The binder covers a patch of β-strands and neighboring loops on Gar1, an H/ACA RNA-protein complex protein from a Thermoprotei archaeon. Aliphatic side chains and tyrosines make up much of this surface, with a lysine and an aspartate supplying charge.

Target sequence: MRRLGKVLKISLNKYLLVRADFAPREGAYVYDKRMRKIGSVYDIIGPVSRPYVVVVPQMSDFKSLLFSDVYVKPHDFLRRRRRR

The starting binder is a 125-residue nanobody: QVQLVESGGGSVQAGGSLRLSCAASGTTLSTGAAGWFRQAPGKEREGVAALISGGSSTYYADSVKGRFTVSLDNAKNTVYLQMNSLKPEDTALYYCAADRLAIDLGLYELFYDYWGQGTQVTVSA

Folding the sequences together gives this model.
């Protein structure tokens, strides 16, 4: 797994904002440091080199993720074609 | 508890001007994000103008640049939208929005946590 970045904010609408070191694939699954799926990429904002990544959590204890590192699998950050 | 109260909406002829006001309580607008969004009938809500960190960064939709000005009065904790050279296309329900954090996301509405109820602006030909 590759570190995507740190969760900077959780909106009142329950979206996670991640300050990321790269742009993952839209719809990529996102994981915690223990390799547990926590959600998926909903949107990517800003420059490709330092994007903000918007994540929809898919677990109930997502508030514990504030200021935590989150991760993506290697095939989800620029190598995989979505259309196949 | 955060409250945002819009005022200043109304009806005006094309070419006219209006000034919208949004008074905030429960948050300080100058240390976060504050801005204006609008929704025309049958359309998605869109960003109009925003201030980040009391004006350190300012954003405008391309459709309103040069006609609209967003500003902040720190003493009144109030954000304004001065709308000049109004067009029928500007007819919409205008919302004030704010966030406690000065994250520089421009007009990206998903990270504005607080919203007013909206004020109607109607521009007739």
């Amino acid at each position: 797994m590759r570190r995507l970045g740190k969760v900077l904010k959780i909106s009142l609408n329950k979206y996670l904002l991640v300050r990321a070191d790269f742009a993952p694939r839209e719809g990529a699954y996102v994981y915690d440091k223990r390799m547990r799926k926590i959600g998926s990429v909903y949107d990517i904002i800003g420059p490709v080199s330092r994007p903000y990544v918007v994540v929809v959590p898919q677990m109930s204890d997502f508030k514990s993720l504030l200021f935590s590192d989150v991760y993506v699998k290697p095939h989800d950050f620029l190598r995989r074609r979505r259309r196949r | 508890q955060v409250q945002l109260v819009e005022s200043g909406g109304g009806s005006v002829q094309a070419g006219g001007s209006l000034r919208l006001s949004c008074a905030a309580s429960g948050t300080t607008l100058s240390t976060g994000a504050a801005g204006w969004f609008r929704q025309a009938p049958g359309k998605e809500r869109e960003g109009v103008a925003a201030l980040i960190s009391g004006g350190s960064s300012t954003y405008y939709a391309d459709s309103v640049k040069g006609r609209f000005t967003v500003s902040l009065d720190n003493a009144k904790n109030t954000v304004y939208l001065q709308m000049n050279s109004l067009k029928p296309e500007d007819t919409a329900l205008y919302y004030c929005a704010a966030d406690r954090l000065a994250i520089d996301l421009g007009l990206y509405e998903l990270f504005y946590d607080y919203w007013g109820q909206g004020t109607q602006v109607t521009v007739s030909a």

Numbering runs sequentially along each chain, without an antibody scheme. The nanobody meets Gar1 through its CDR3 loop. Each candidate is made from the best design so far, the incumbent, and compared with it. Nothing here is measured in an experiment; structures and binding effects alike are computed predictions.

## Candidate 1: D99Y

The binder's Asp99 forms a salt bridge with Gar1's Lys9. Checked in silico, D99Y looks like a major downgrade. The variant has no reliable pose, but a bulky, neutral ring is probably a poor substitute for the charge that pairs with the lysine.

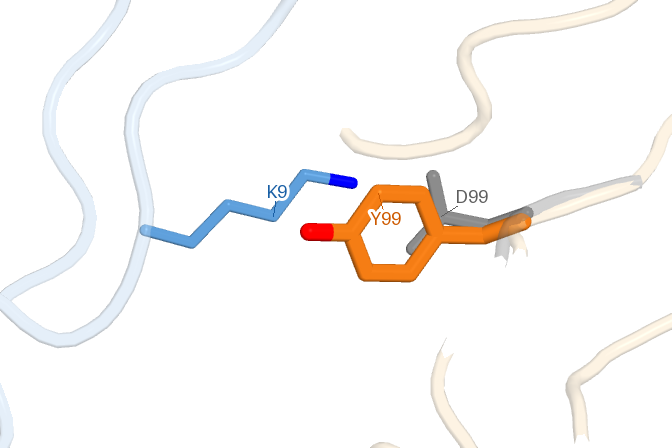
D99Y overlaid on the earlier design's pose beside Gar1's Lys9, with the old side chain gray, the new one orange and target residues blue. These views use one predicted model apiece and draw its polar contacts as dashes; the text goes by what most predictions agree on, which may be fewer bonds.

## Candidate 2: Y108V

The binder's Tyr108 hydrogen-bonds to Gar1's Asp43 and lies against Asp43, Ile45 and Val54. With Y108V, the binder is predicted to grip the target worse.

Valine touches Gar1's Ile45 and Tyr52 but cannot make the hydrogen bond. Nearby, binder Asp104 gains a backbone hydrogen bond to Tyr52, while binder Ile103 loses Gar1's Leu17, and binder Leu105 loses both Leu17 and Tyr52. The shorter side chain seems to unsettle its neighbors.

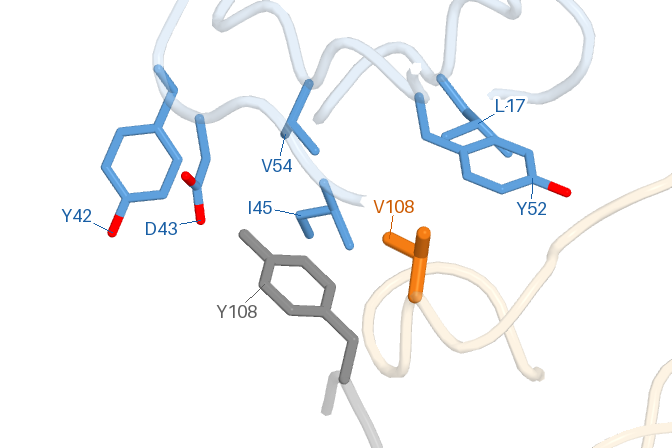
Y108V with Gar1's Asp43, Ile45, Tyr52 and Val54.

## Candidate 3: L101W

The binder's Leu101 rests against Gar1's Lys9. Carrying L101W, the binder is expected to attach less firmly. Tryptophan meets the same lysine and finds no new partner, so its bulk may be awkward here, though the contacts leave the cause open.

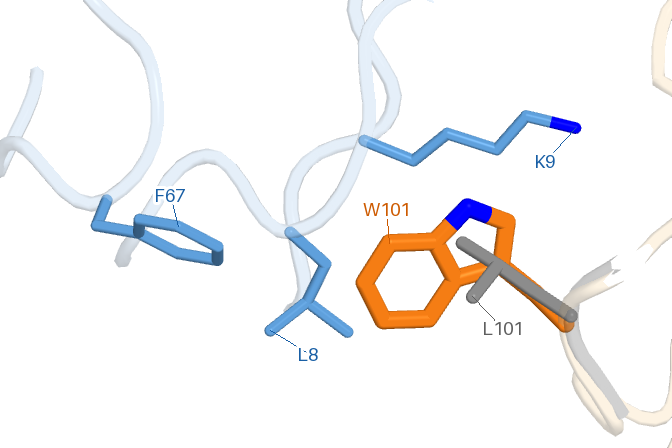
L101W with Gar1's Leu8, Lys9 and Phe67.

## Candidate 4: D99W

Tryptophan now replaces Asp99, the binder's salt-bridge partner for Gar1's Lys9. In silico, the D99W variant's affinity falls far below the incumbent's. No dependable pose emerges. Like tyrosine, tryptophan removes the charge and adds a large ring, and either change could be responsible.

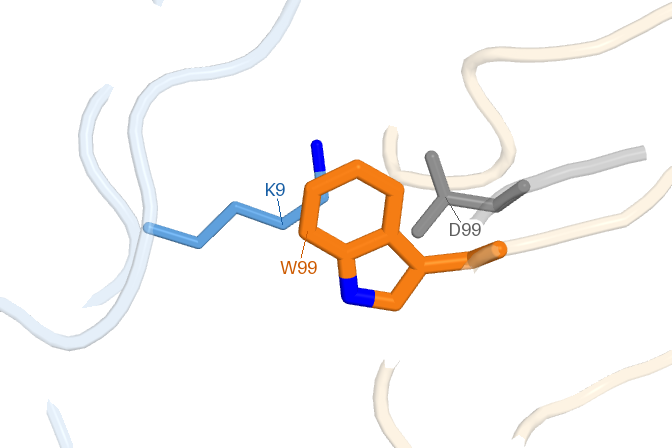
D99W beside Gar1's Lys9.

## Candidate 5: Y108M

This substitution puts a flexible methionine where the binder's Tyr108 meets Gar1's Asp43, Ile45 and Val54. Y108M leaves the nanobody a weaker binder in the prediction. Its placement is uncertain, but together with the valine result, this suggests that hydrophobicity alone cannot replace tyrosine's ring and hydroxyl.

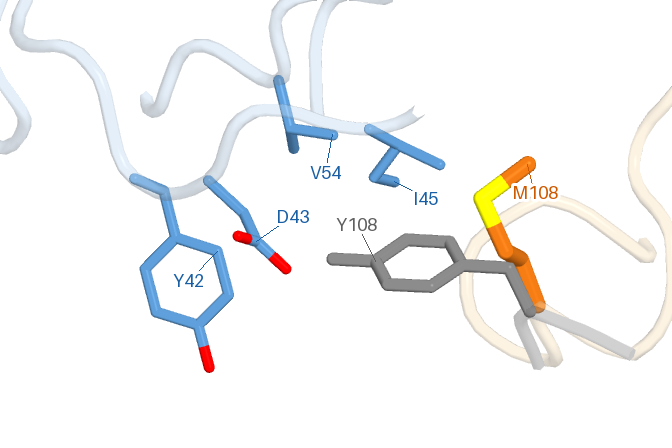
Y108M with Gar1's Tyr42, Asp43, Ile45 and Val54.

## Candidate 6: L110F

The binder's Leu110 nestles against Gar1's Tyr15 and Tyr42. After L110F, the modelled binder holds on more loosely than the incumbent does. The new contacts cannot be read with confidence. Perhaps a larger, flat ring fits beside these tyrosines less well than a branched chain.

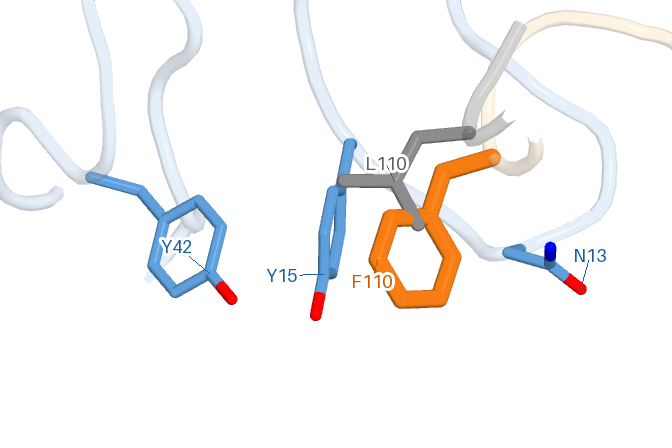
L110F with Gar1's Asn13, Tyr15 and Tyr42.

## Candidate 7: F111D

The binder's Phe111 sits among Gar1's Lys9, Ser11, Tyr15, Leu16, Leu17 and Val54, and makes a backbone hydrogen bond to Lys9. Checked computationally, F111D looks like a severe downgrade. There is no trustworthy pose, but a carboxylate would likely pay dearly for shedding water on this largely nonpolar patch, and it would fill less space.

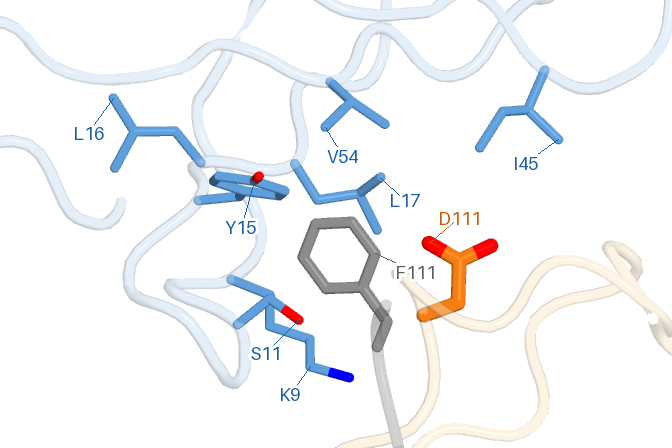
F111D with Gar1 residues including Lys9, Tyr15, Leu17 and Val54.

## Candidate 8: G106A

Gly106 lies within the binder's CDR3 and makes no lasting contact with Gar1. With G106A, the binder is predicted to grip the target better, and this candidate becomes the incumbent.

Alanine has no consistent target partner either, but its neighbors shift. Binder Tyr108 gains contact with Gar1's Gly46 and gives up its hydrogen bond to Asp43. Binder Leu110 gains a backbone hydrogen bond to Gar1's Tyr15 and contact with Asp43, while binder Ile103 leaves Lys9 and Leu17. Alanine restricts the backbone more than glycine does, so it may favor a loop shape that suits the site.

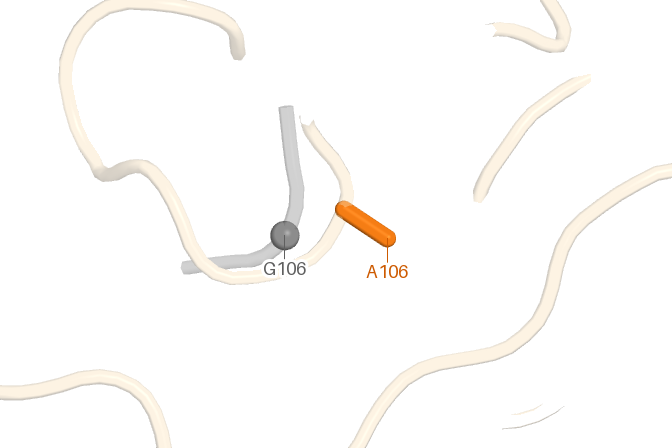
G106A, with no target residue near enough to be drawn.

## Candidate 9: L101V

In the new incumbent, the binder's Leu101 touches Gar1's Leu8 and Lys9. Carrying L101V, the binder is expected to attach less firmly.

Valine keeps Lys9 but loses Leu8. Elsewhere, binder Phe111 settles against Lys9, and binder Leu110 loses Gar1's Asp43. Since both valine and tryptophan fare worse, leucine's size and shape appear to matter.

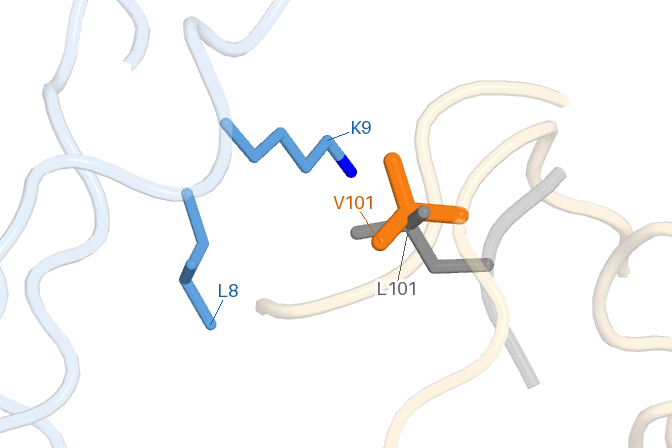
L101V with Gar1's Leu8 and Lys9.

## Candidate 10: F111Q

In this incumbent, the steady contact made by the binder's Phe111 is its backbone hydrogen bond to Gar1's Lys9. In silico, the F111Q variant's affinity declines sharply.

Glutamine preserves that bond, while binder Leu110 comes to rest on Gar1's Tyr15 and loses Asp43. These modest shifts do not explain so large a drop. The ring may provide nonpolar bulk or support for the loop that neither glutamine nor aspartate can.

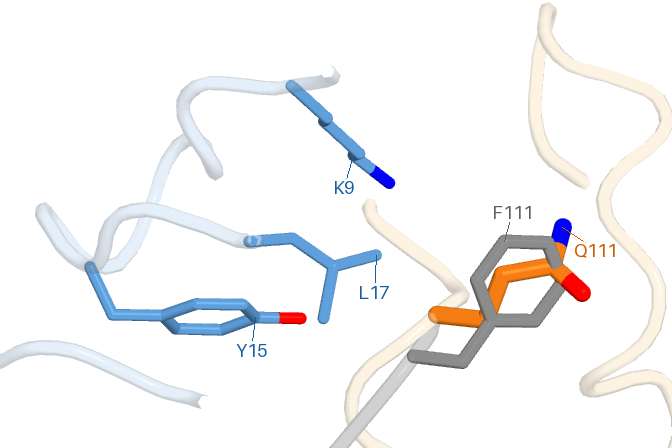
F111Q with Gar1's Lys9, Tyr15 and Leu17.

## Candidate 11: Y112E

The binder's Tyr112 only grazes Gar1's Lys9 and Tyr15. Y112E leaves the nanobody a far weaker binder by computation. The variant cannot be placed reliably, and such faint contacts hardly account for the loss. Tyrosine might brace CDR3, or another negative charge next to the binder's Asp113 might disturb the loop.

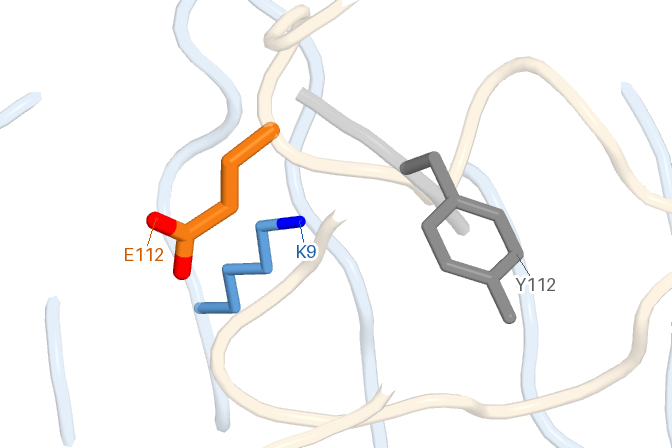
Y112E overlaid on the earlier design's pose, with Gar1's Lys9.

## Candidate 12: L105G

The binder's Leu105 lies against the hydrophobic cluster of Gar1's Leu17, Ile45 and Tyr52. After L105G, the binder is predicted to hold on more loosely than the incumbent does.

Glycine keeps no stable contact. Binder Asp104 gains a hydrogen bond to Tyr52 and binder Phe111 reaches Leu17, but binder Leu110 loses its backbone bond to Gar1's Tyr15 and its contact with Asp43. Uncovering the cluster and loosening the backbone probably both contribute.

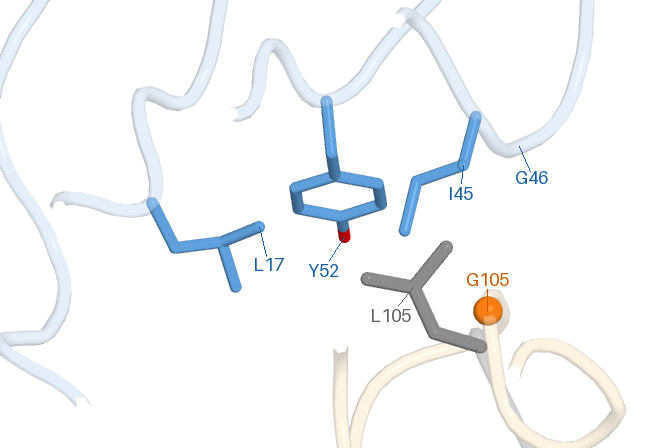
L105G with Gar1's Leu17, Ile45, Gly46 and Tyr52.

## Candidate 13: D104Y

The binder's Asp104 just brushes Pro47 in a Gar1 loop. Checked in silico, D104Y looks like a downgrade.

The new tyrosine lies against Gar1's Gly46 and Tyr52 and hydrogen-bonds to the backbone of Arg50. Binder Tyr108 leaves Gly46 and returns to Gar1's Asp43 and Val54, recovering its hydrogen bond, while binder Leu110 loses Asp43. The added ring may compete with Tyr108 for space, undoing part of the arrangement that comes with G106A.

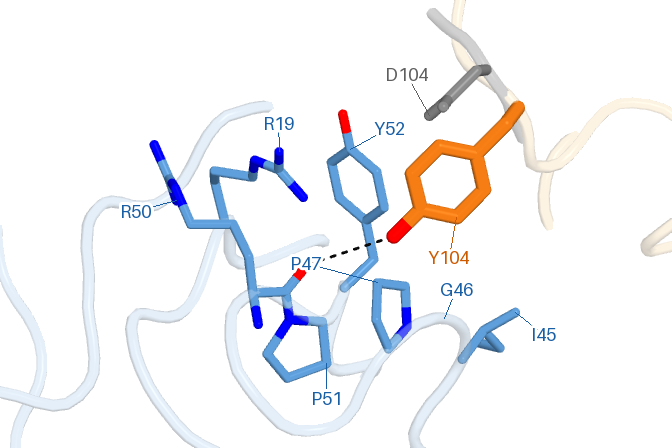
D104Y with Gar1 residues including Gly46, Pro47, Arg50 and Tyr52.

## Candidate 14: I103L

The binder's Ile103 leans on Gar1's Tyr52. With I103L, the modelled binder grips the target better. The substitution is carried forward alongside G106A.

Leucine itself only skims Gar1's Leu17 and Tyr52, but binder Tyr108 gains a hydrogen bond to the backbone of Gar1's Gly46. Moving the side chain's branch one carbon away from the backbone may let CDR3 settle more comfortably, making the benefit indirect.

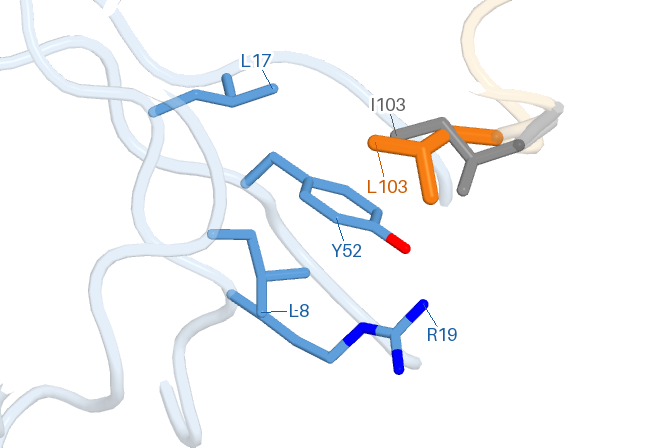
I103L with Gar1's Leu8, Leu17, Arg19 and Tyr52.

## Candidate 15: L105V

The binder's Leu105 still covers Gar1's Leu17, Ile45 and Tyr52. Carrying L105V, the binder is expected to attach with about equal firmness, and the incumbent keeps its leucine. Valine loses Leu17 but retains Ile45 and Tyr52. Unlike glycine, it apparently covers enough of the cluster.

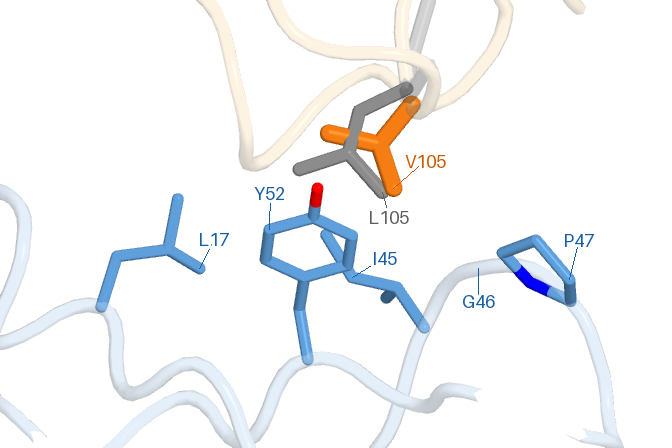
L105V with Gar1 residues including Leu17, Ile45 and Tyr52.

## Candidate 16: F111Q

Glutamine again replaces the binder's Phe111, whose backbone hydrogen-bonds to Gar1's Lys9, this time with I103L present. The variant's computed affinity drops far below the incumbent's.

The backbone bond survives. Binder Leu103 gains contact with Lys9, and binder Asp104 with Gar1's Tyr52. However, binder Leu105 loses Gar1's Leu17, and binder Leu110 loses Tyr42 and Asp43. These scattered changes fit the idea that the ring helps organize the loop.

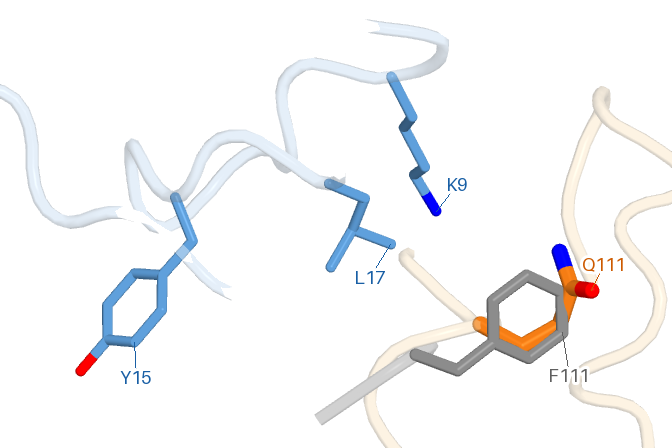
F111Q in the design carrying I103L, with Gar1's Lys9, Tyr15 and Leu17.

## What Gar1 wants from a binder

The best design overall is G106A/I103L. It is predicted to bind far better than the starting nanobody, and its interface is modelled with moderate confidence.

Final sequence: QVQLVESGGGSVQAGGSLRLSCAASGTTLSTGAAGWFRQAPGKEREGVAALISGGSSTYYADSVKGRFTVSLDNAKNTVYLQMNSLKPEDTALYYCAADRLALDLALYELFYDYWGQGTQVTVSA

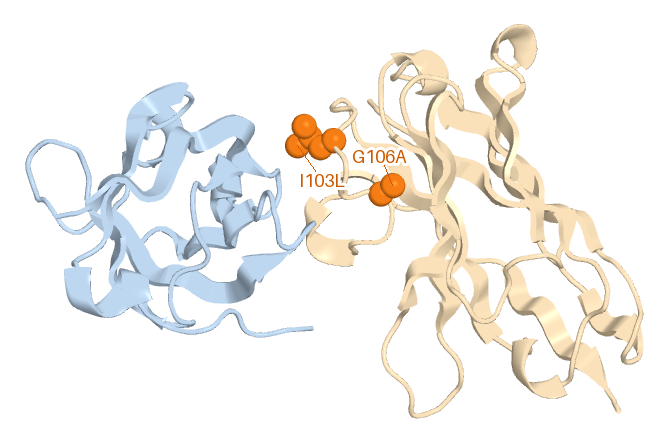
The final complex, with Gar1 pale blue, the binder pale orange and the side chains changed by G106A/I103L as orange spheres.

The predictions favor negative charge around Gar1's Lys9, supplied by the binder's Asp99 and Asp113. Large aromatics at position 99 are very costly. Binder Asp113 and Tyr114 also engage Gar1's Leu12, though neither position is tested by substitution.

Across the strands, the predictions favor well-fitted aliphatic side chains. Leucine beats valine and tryptophan at binder position 101, beside Gar1's Lys9. It also beats phenylalanine at position 110, which ends up against Gar1's Tyr42, Asp43 and Val54. At binder position 105, either leucine or valine serves to cover Gar1's Ile45 and Tyr52, whereas glycine falls short.

The binder's existing rings are favored too. Tyr108, which lies on Gar1's Ile45 and bonds to the Gly46 backbone, outperforms valine and methionine. Aspartate or glutamine in place of Phe111, or glutamate in place of Tyr112, brings a large predicted loss, even where the ring shows little direct contact.

Finally, the predicted gains come from alanine at binder position 106 and leucine at 103, which have little or no contact with Gar1 and probably work by shaping CDR3. Tyrosine at 104 adds contacts yet fares worse. On this surface, the predictions favor keeping the charge pairs and rings, adjusting the loop gently and avoiding bulky additions.